Client: The target is an RCK N-terminal domain-containing protein from Actinomycetes.

Target sequence: MSGLTVVVGYGNAALDVLRHLPLCDDVVVLDQDPIALTGAIANGARVVRGDGRDLCELRHAGVQFAGKVVVAVPDDQDGMQITLAARSLNRSAVVVAAVREPANQDLFARLGADEVFVHRCAKEQLP

Starting binder: SELERLAERMKRRIKRLLRKIAEENPDVERMVRRVEREIDESDGEDLEEDKRILKVQLQVLRRQLRKMRERAAEEEEEEEEEEQ

Computed backbone of the complex, before any changes:
Amino acid sequence: MSGLTVVVGYGNAALDVLRHLPLCDDVVVLDQDPIALTGAIANGARVVRGDGRDLCELRHAGVQFAGKVVVAVPDDQDGMQITLAARSLNRSAVVVAAVREPANQDLFARLGADEVFVHRCAKEQLP
Amino acid sequence: SELERLAERMKRRIKRLLRKIAEENPDVERMVRRVEREIDESDGEDLEEDKRILKVQLQVLRRQLRKMRERAAEEEEEEEEEEQ
């Protein structure tokens, strides 16, 4: 159907999710941070500057036409809102969420995520 | 029980408000129907999780309503400029 992948929140979590997905030929990044957008352009993505909590910005990024939506913002409260908004625009897309707090996994799934990855900042590693 | 009756009254009140929102704001009708469905399916199995889901749903609705009001205000401003 659609080869479009829309990434909401472009950072380490988004990159980790993208590495675990099949090759994505057509990527649009939606982010408010111009530094993140510059990085996305450097990696070959198209960009839309905006707040993914807004349905109009998600539409502008093409969520209604996407085969996949990656929700990878650093704040789980924002991520849950974005997940619900994306699902309301597209009932068939595979919605993949990077979730920071493991306790929120079930909430993201109930709000519309098909796959959930727990992604925490790697501040320390066990020996 | 008293708690169950209170919960049912609150559910009815919330659904009434949601229907009014959908009537006044067709752009959010699908999202409103999703919230109504969640309220109807919420039968107390996990009250804390249900509360958090509803809170997120209402936050998204509130945000969309605010954006719709902002666009309406911009349209009124444009109309005033054209009349001048």
């Amino acid at each position: 159907m659609s080869g479009l992948t829309v990434v909401v929140g472009y950072g380490n979590a988004a990159l980790d999710v993208l590495r675990h997905l099949p090759l994505c030929d057509d990527v649009v990044v939606l982010d408010q941070d111009p530094i993140a957008l510059t990085g996305a352009i450097a990696n070959g993505a198209r960009v839309v500057r905006g707040d993914g909590r807004d349905l109009c910005e998600l539409r502008h990024a093409g969520v209604q036409f996407a085969g996949k939506v990656v929700v990878a913002v650093p704040d789980d409260q924002d991520g849950m809102q974005i997940t619900l908004a994306a699902r309301s625009l597209n009932r068939s897309a595979v919605v993949v969420a990077a979730v920071r707090e493991p306790a929120n996994q079930d909430l993201f799934a109930r709000l519309g995520a098909d796959e959930v990855f727990v992604h925490r900042c790697a501040k320390e590693q066990l020996p | 029980s008293e708690l169950e009756r209170l919960a049912e009254r609150m559910k009815r009140r919330i659904k009434r408000l949601l229907r009014k929102i959908a009537e006044e704001n067709p752009d959010v009708e699908r999202m409103v129907r999703r919230v109504e469905r969640e309220i109807d399916e919420s039968d107390g199995e996990d009250l804390e999780e249900d509360k958090r889901i509803l809170k997120v749903q209402l936050q998204v609705l509130r945000r969309q309503l605010r954006k719709m009001r902002e666009r309406a205000a911009e349209e009124e401003e444009e109309e005033e400029e054209e009349e001048q």

Consultant: Every structure and outcome here is computed by prediction, not measured in an assay.

Client: What does R63K do to predicted binding?

Consultant: Decline. The binder's Arg63, on helix 3, forms salt bridges with the target's Asp51 and Asp54 and rests against its Arg53. Lysine keeps the charge, but the variant cannot be placed reliably on the target. Perhaps it lacks the broad, flat group that lets arginine lie along this loop.

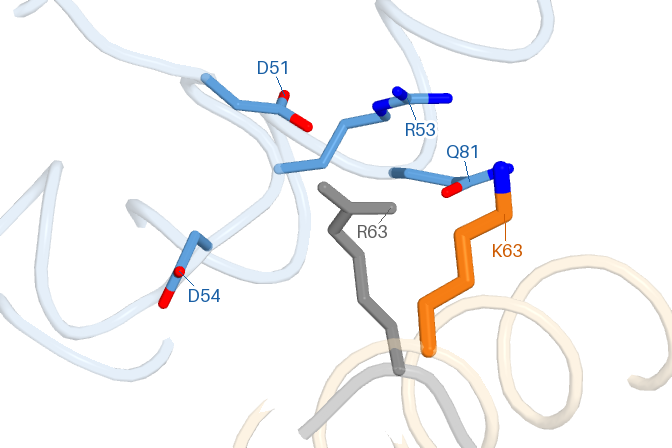
R63K beside the target's Asp51, Arg53 and Asp54, with the old side chain gray, the new one orange and target residues blue. These views use one predicted model apiece and draw its polar contacts as dashes; the text follows the consensus of the predictions, so the two can differ.

Client: Assess whether Q59S damages binding.

Consultant: It doesn't; predicted binding is stable. The binder's Gln59 only grazes the target's Gln81, and serine sits against the same residue. The longer side chain seems to add little. The starting design remains the parent sequence.

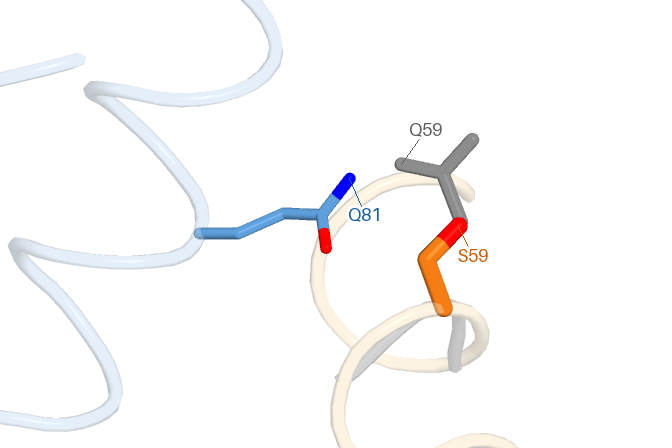
Q59S beside the target's Gln81.

Client: Does R52L weaken the interaction?

Consultant: No, the modelled interaction is essentially unaffected. Leucine keeps Arg52's contact with the target's Leu107 but loses its hydrogen bond to the target's Asn104. That bond may be dispensable, or offset by contacts that shift elsewhere. The swap is not kept.

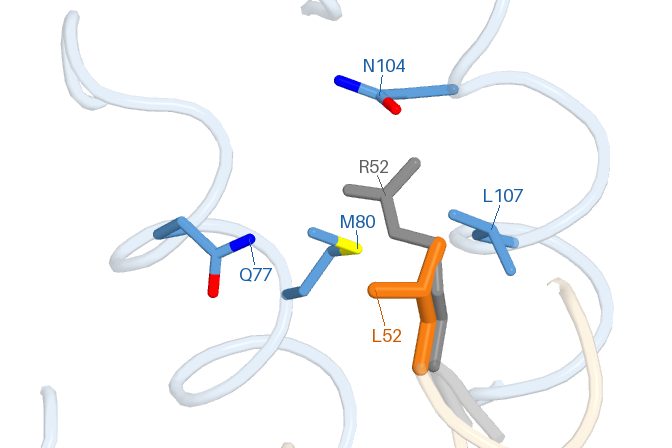
R52L near the target's Asn104 and Leu107.

Client: Explain briefly how D50T, R52W, I53V and K67F together change binding.

Consultant: They erode predicted binding, leaving no trustworthy docked structure. In the parent sequence, Asp50 and Lys67 form salt bridges with the target's Arg110 and Asp54, respectively, while Arg52 and Ile53 cover its Leu107. The swaps remove charges and reshape that packing all at once, so none can be singled out.

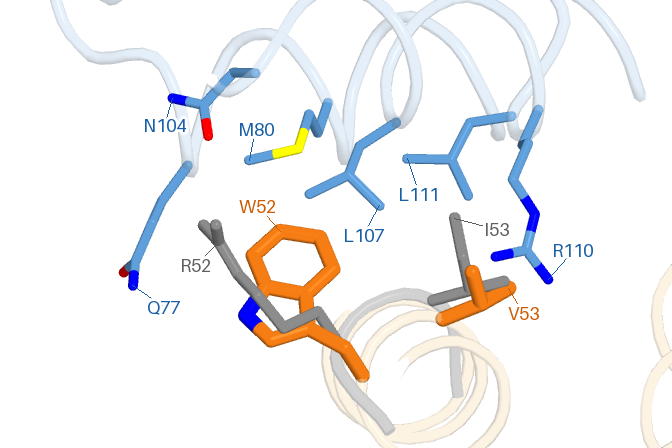
R52W and I53V near the target's Asn104, Leu107, Arg110 and Leu111.

Client: Give me a verdict on the predicted effect of V60H.

Consultant: Decline. The binder's Val60 nestles against Gln81 and Leu84 on a target helix. With histidine, the binding position becomes uncertain. A likely explanation is that the ring needs more room than this spot offers.

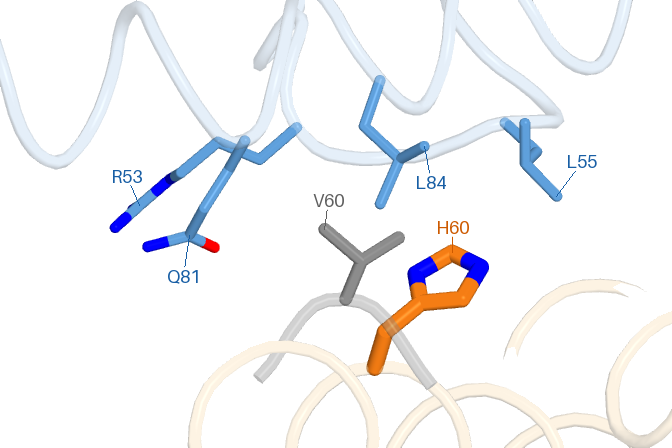
V60H laid onto the earlier design's pose, near the target's Gln81 and Leu84.

Client: Assess whether E49F harms binding.

Consultant: It doesn't; predicted binding improves. The binder's Glu49 touches the target's Leu107 and forms a salt bridge with its Arg110. Phenylalanine lies across both and also reaches the target's Asp106. The binder's Asp50 loses its bridge to Arg110 too, so a broad nonpolar face apparently suits this patch better than those charge pairs. E49F joins the parent sequence.

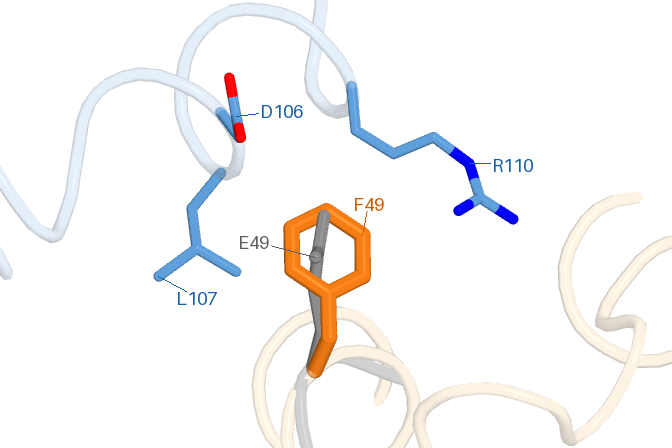
E49F beside the target's Asp106, Leu107 and Arg110.

Client: Is the interaction weaker with V60S?

Consultant: No, it is predicted to tighten greatly. Serine only brushes the target's Gln81 and Leu84, where valine sat firmly. Meanwhile, on the binder's helix 2, Met31 shifts from the target's Leu55 to Leu84, and Arg34 gains hydrogen bonds to the backbone of the target's Arg110 and Leu111. A smaller residue may let the binder settle better, which also fits the histidine result. V60S is carried forward.

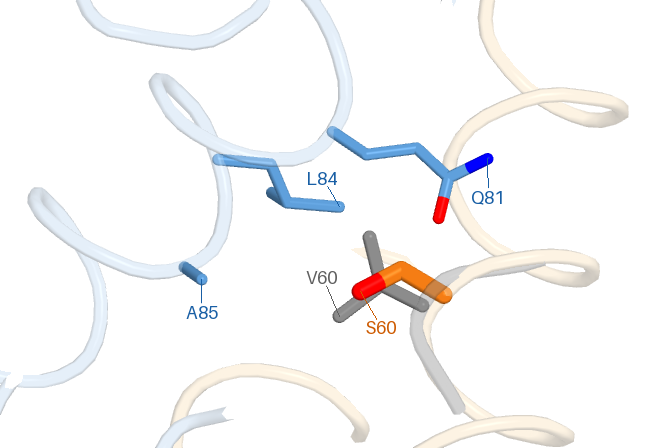
V60S near the target's Gln81, Leu84 and Ala85.

Client: How does R63F change binding?

Consultant: It leaves predicted binding as is. Phenylalanine gives up the salt bridges to the target's Asp51 and Asp54 but rests on its Arg53 and Asp54, with no like-charge repulsion from Arg53. The binder's Arg71 takes over from Lys67 in pairing with Asp54. These changes seem to balance, and Arg63 stays.

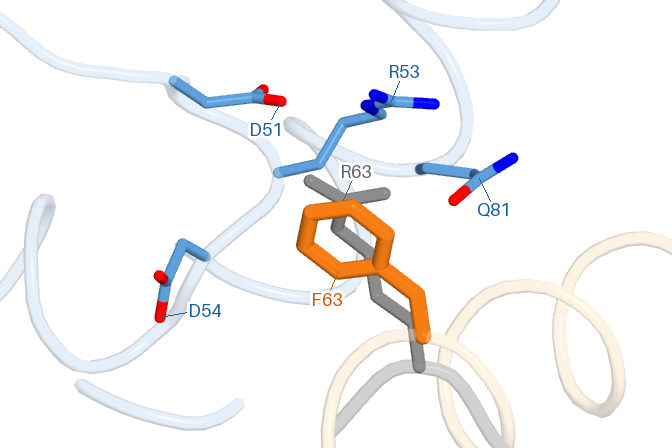
R63F beside the target's Asp51, Arg53 and Asp54.

Client: One word, please, for the predicted result of combining R34Y, E36N, Q64A and Q84D.

Consultant: Decline. Tyr34 adds contact with the target's Arg87 and Ser88 but loses Arg34's hydrogen bond to the Arg110 backbone. Ala64 cannot make Gln64's hydrogen bonds to the backbone of the target's Arg53 and Leu55. Binder positions 36 and 84 have no lasting target contact before or after. The lost bonds are plausible causes, but no swap is isolated.

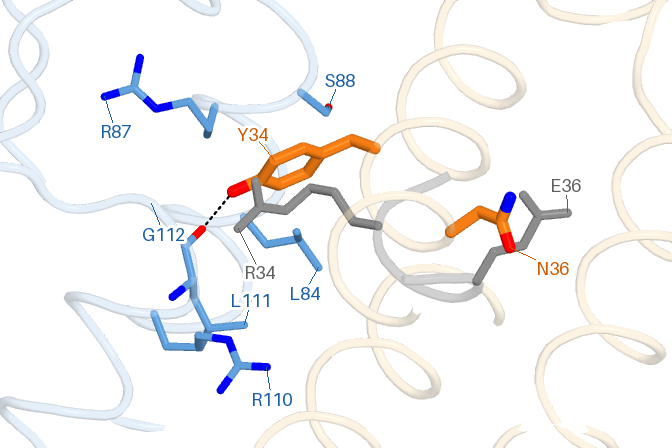
R34Y and E36N, with the target's Leu84, Arg87, Ser88, Arg110 and Leu111.

Client: Assess whether R30Y hurts binding.

Consultant: It doesn't; binding improves in the prediction. Arg30, on the binder's helix 2, donates a hydrogen bond to the target's Ser88 backbone but sits close to its positive Arg91. Tyrosine gives up that bond and spreads over the target's Arg87, Ser88 and Arg91. Wider packing without the repulsion probably explains the gain. R30Y enters the parent sequence.

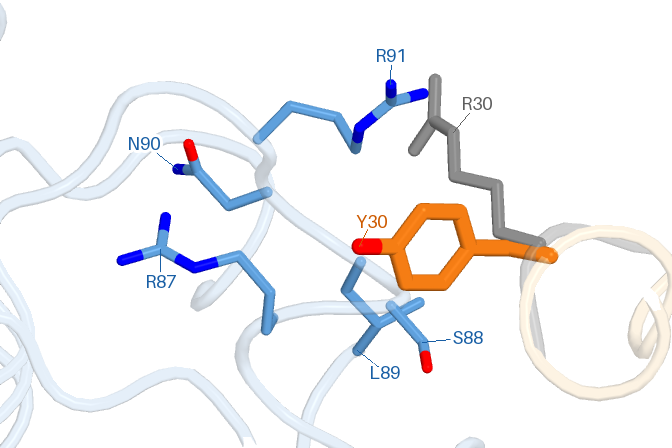
R30Y beside the target's Arg87, Ser88 and Arg91.

Client: With Tyr30 in place, does R63F weaken the interaction?

Consultant: No, the predicted interaction is essentially unchanged. The ring again trades arginine's salt bridges for packing against the target's Arg53 and Asp54, and the binder's Arg71 again replaces Lys67 as a partner for Asp54. The parent sequence keeps Arg63.

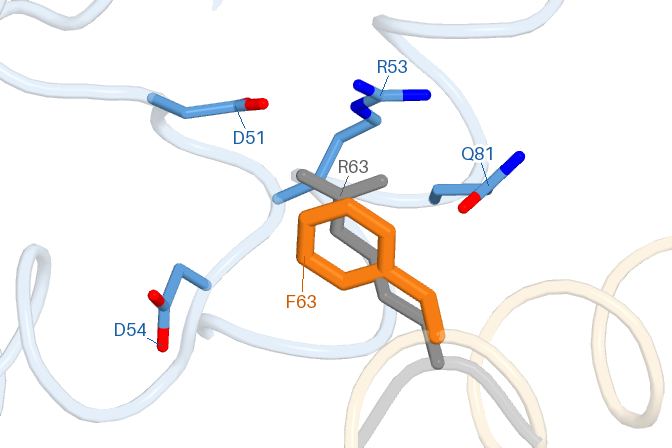
R63F near the target's Asp51, Arg53, Asp54 and Gln81.

Client: Explain briefly what I53D does to binding.

Consultant: It erodes predicted binding severely. The binder's Ile53 fills a patch formed by the target's Leu107, Arg110 and Leu111. Aspartate yields no dependable binding position, despite the positive arginine nearby. Burying a charge against leucines is probably too costly.

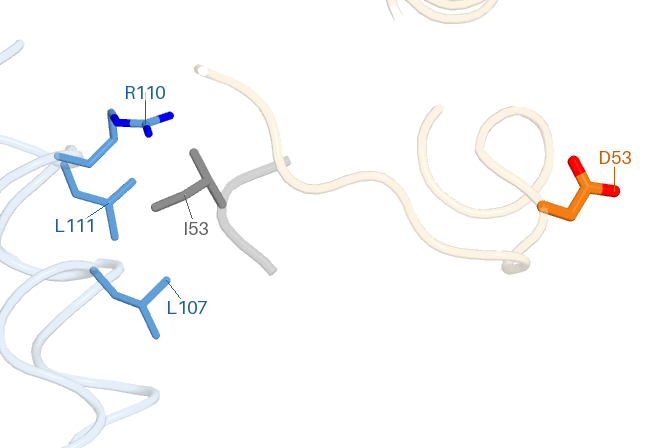
I53D laid onto the earlier design's pose, beside the target's Leu107, Arg110 and Leu111.

Client: Sum up the predicted effect of R34L.

Consultant: None. The binder's Arg34 leans on the target's Leu84 and donates a hydrogen bond to its Arg110 backbone. Leucine loses the bond and scarcely reaches Leu84, though the binder's Met31 picks up that contact. Arg34 looks replaceable here, but it stays.

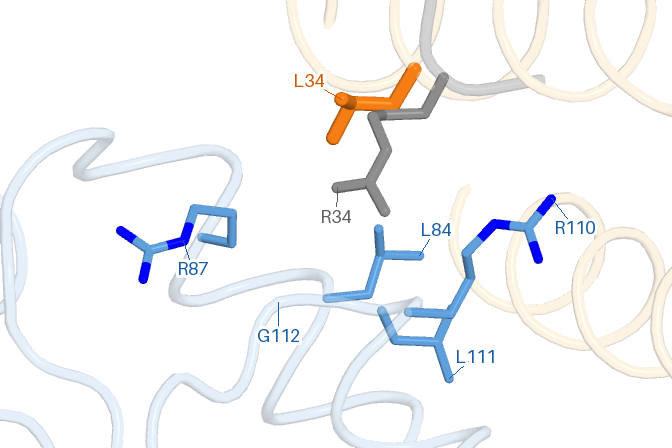
R34L near the target's Leu84 and Arg110.

Client: Assess whether Q59A damages binding.

Consultant: It doesn't; computed binding holds steady. Glutamine and alanine both just skim the target's Gln81. As with serine, this suggests that binder position 59 carries little of the interface. The parent sequence is unchanged.

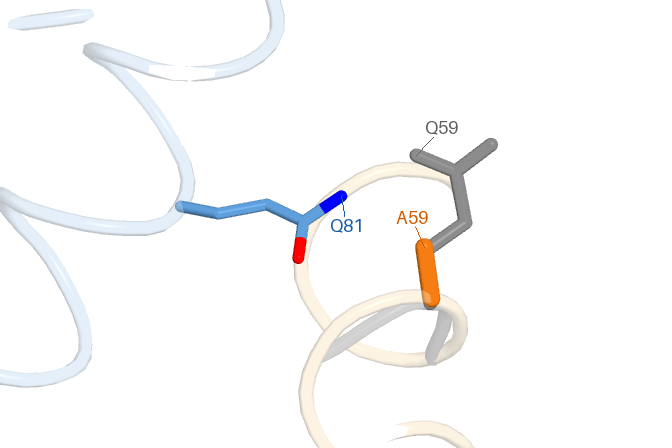
Q59A beside the target's Gln81.

Client: Does Q57N weaken the interaction?

Consultant: Yes, it weakens the predicted interaction. The binder's Gln57 and its replacement both rest on the target's Leu84, so the contacts don't explain the loss. Asparagine is shorter and less favorable in a helix, either of which might matter.

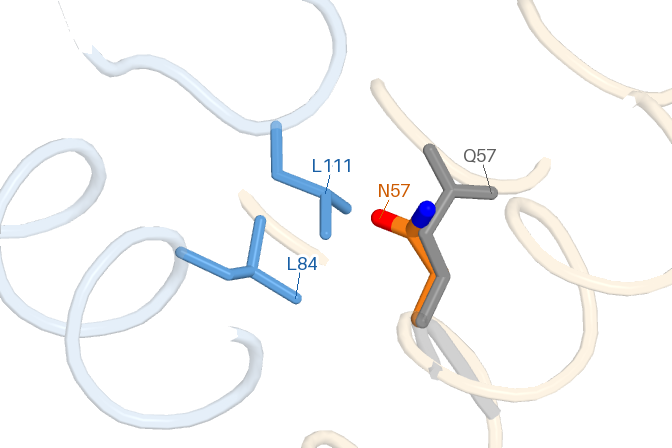
Q57N near the target's Leu84 and Leu111.

Client: Briefly, how does E38S change binding?

Consultant: It leaves modelled binding where it is. Glu38, on the binder's helix 2, forms a salt bridge with the target's Arg110, whereas serine makes no persistent contact. That bridge appears to be worth little by itself. Glu38 is retained.

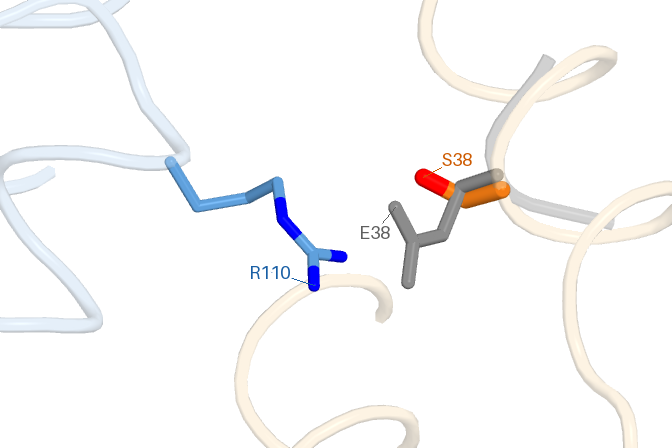
E38S near the target's Arg110.

Client: What is predicted for A7V, M31F, Q57L and R63F together?

Consultant: Improvement. Phe31 keeps Met31's contacts with the target's Leu55 and Ser88 and trades Ala85 for Leu84. Leu57 replaces a polar side chain against that same Leu84. Phe63 covers the target's Asp51, Arg53 and Asp54, while position 7, on the binder's helix 1, stays off the interface.

R63F alone is neutral in earlier rounds, so nonpolar packing around Leu84 is a plausible source of the gain, though no single swap can claim it. All four join the parent sequence.

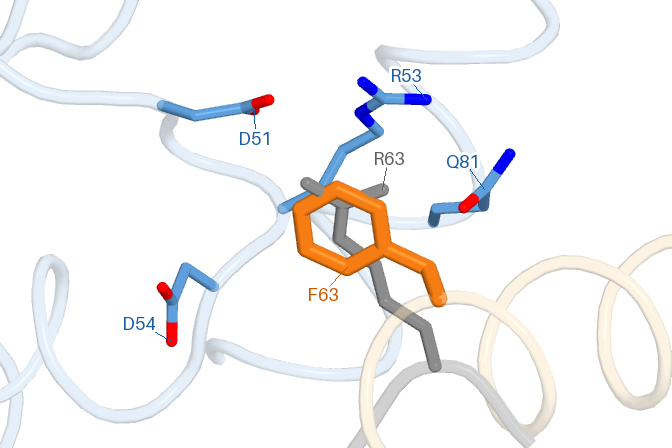
R63F, one of the combined swaps, beside the target's Asp51, Arg53 and Asp54.

Client: Assess whether Y30T, F49E, L57W and Q59N together damage binding.

Consultant: They do; predicted binding suffers badly. Thr30 loses Tyr30's hold on the target's Ser88 and Leu89. Glu49 regains a salt bridge with the target's Arg110 but gives up Phe49's contact with Asp106 and Leu107. Trp57 still meets the target's Leu84, and Asn59 only grazes its Gln81. Removing the rings at 30 and 49, each helpful earlier, probably matters, but the effects cannot be separated.

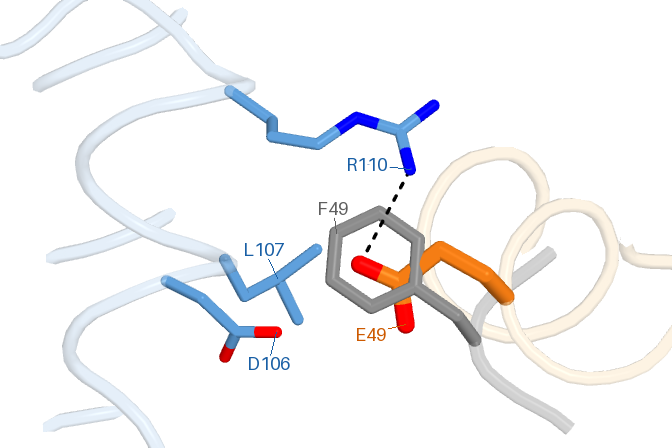
F49E, one of the combined swaps, beside the target's Asp106, Leu107 and Arg110.

Client: Does F63E weaken the interaction?

Consultant: Yes, it sharply weakens the predicted interaction. Glutamate forms a salt bridge with the target's Arg53, but it loses the ring's packing on Asp51 and Asp54 and brings a negative charge close to Asp51. Repulsion from this acidic loop likely outweighs the new bridge.

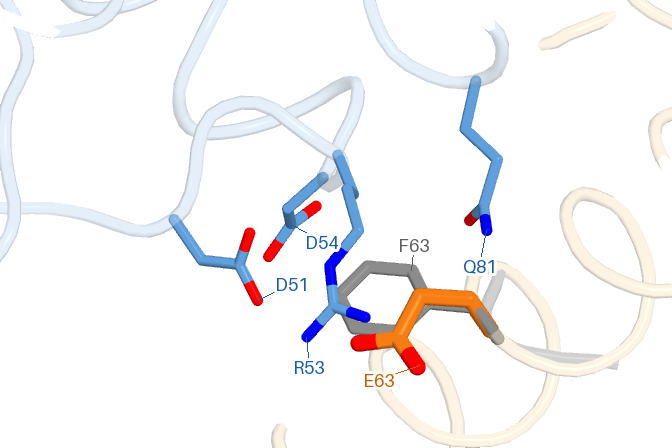
F63E beside the target's Asp51, Arg53 and Asp54.

Client: Which design comes out best overall?

Consultant: The parent sequence carrying A7V, R30Y, M31F, E49F, Q57L, V60S and R63F. Its predicted binding is far better than the starting design's, and its interface is modelled with confidence.

Final binder: SELERLVERMKRRIKRLLRKIAEENPDVEYFVRRVEREIDESDGEDLEFDKRILKVLLQSLRFQLRKMRERAAEEEEEEEEEEQ

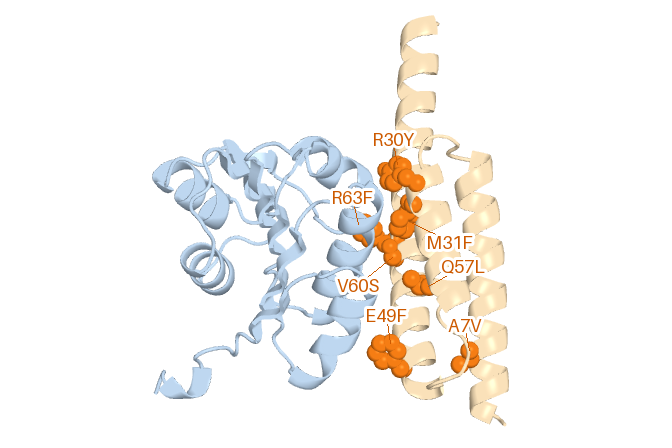
The whole final complex, with the target pale blue, the binder pale orange and side chains that differ from the start as orange spheres.

Client: So what does this target want from a binder?

Consultant: The predictions favor nonpolar coverage of its exposed leucines by binder helices 2 and 3. The target's Leu107, Arg110 and Leu111 patch suits an aromatic ring at binder position 49 and a hydrophobic residue at 53, with Val56 packed alongside. Near the target's Ser88, tyrosine is preferred to arginine at binder position 30. Phe31 and Leu57 cover the target's Leu84, though their support comes only from a combined swap. Binder position 60, facing the target's Gln81, does best with a small residue such as serine.

At the target's loop from Asp51 to Asp54, the predictions favor a flat side chain at binder position 63, either arginine or phenylalanine. The binder's Gln64 bonds to the nearby target backbone and seems worth keeping, although it is never changed alone. Binder positions 34, 38, 52 and 59 tolerate the single swaps tried.

They argue against aspartate at binder position 53, asparagine at 57, a bulky ring such as histidine at 60, and lysine or glutamate at 63. On this surface, a side chain that fits well is generally expected to do more than an extra salt bridge.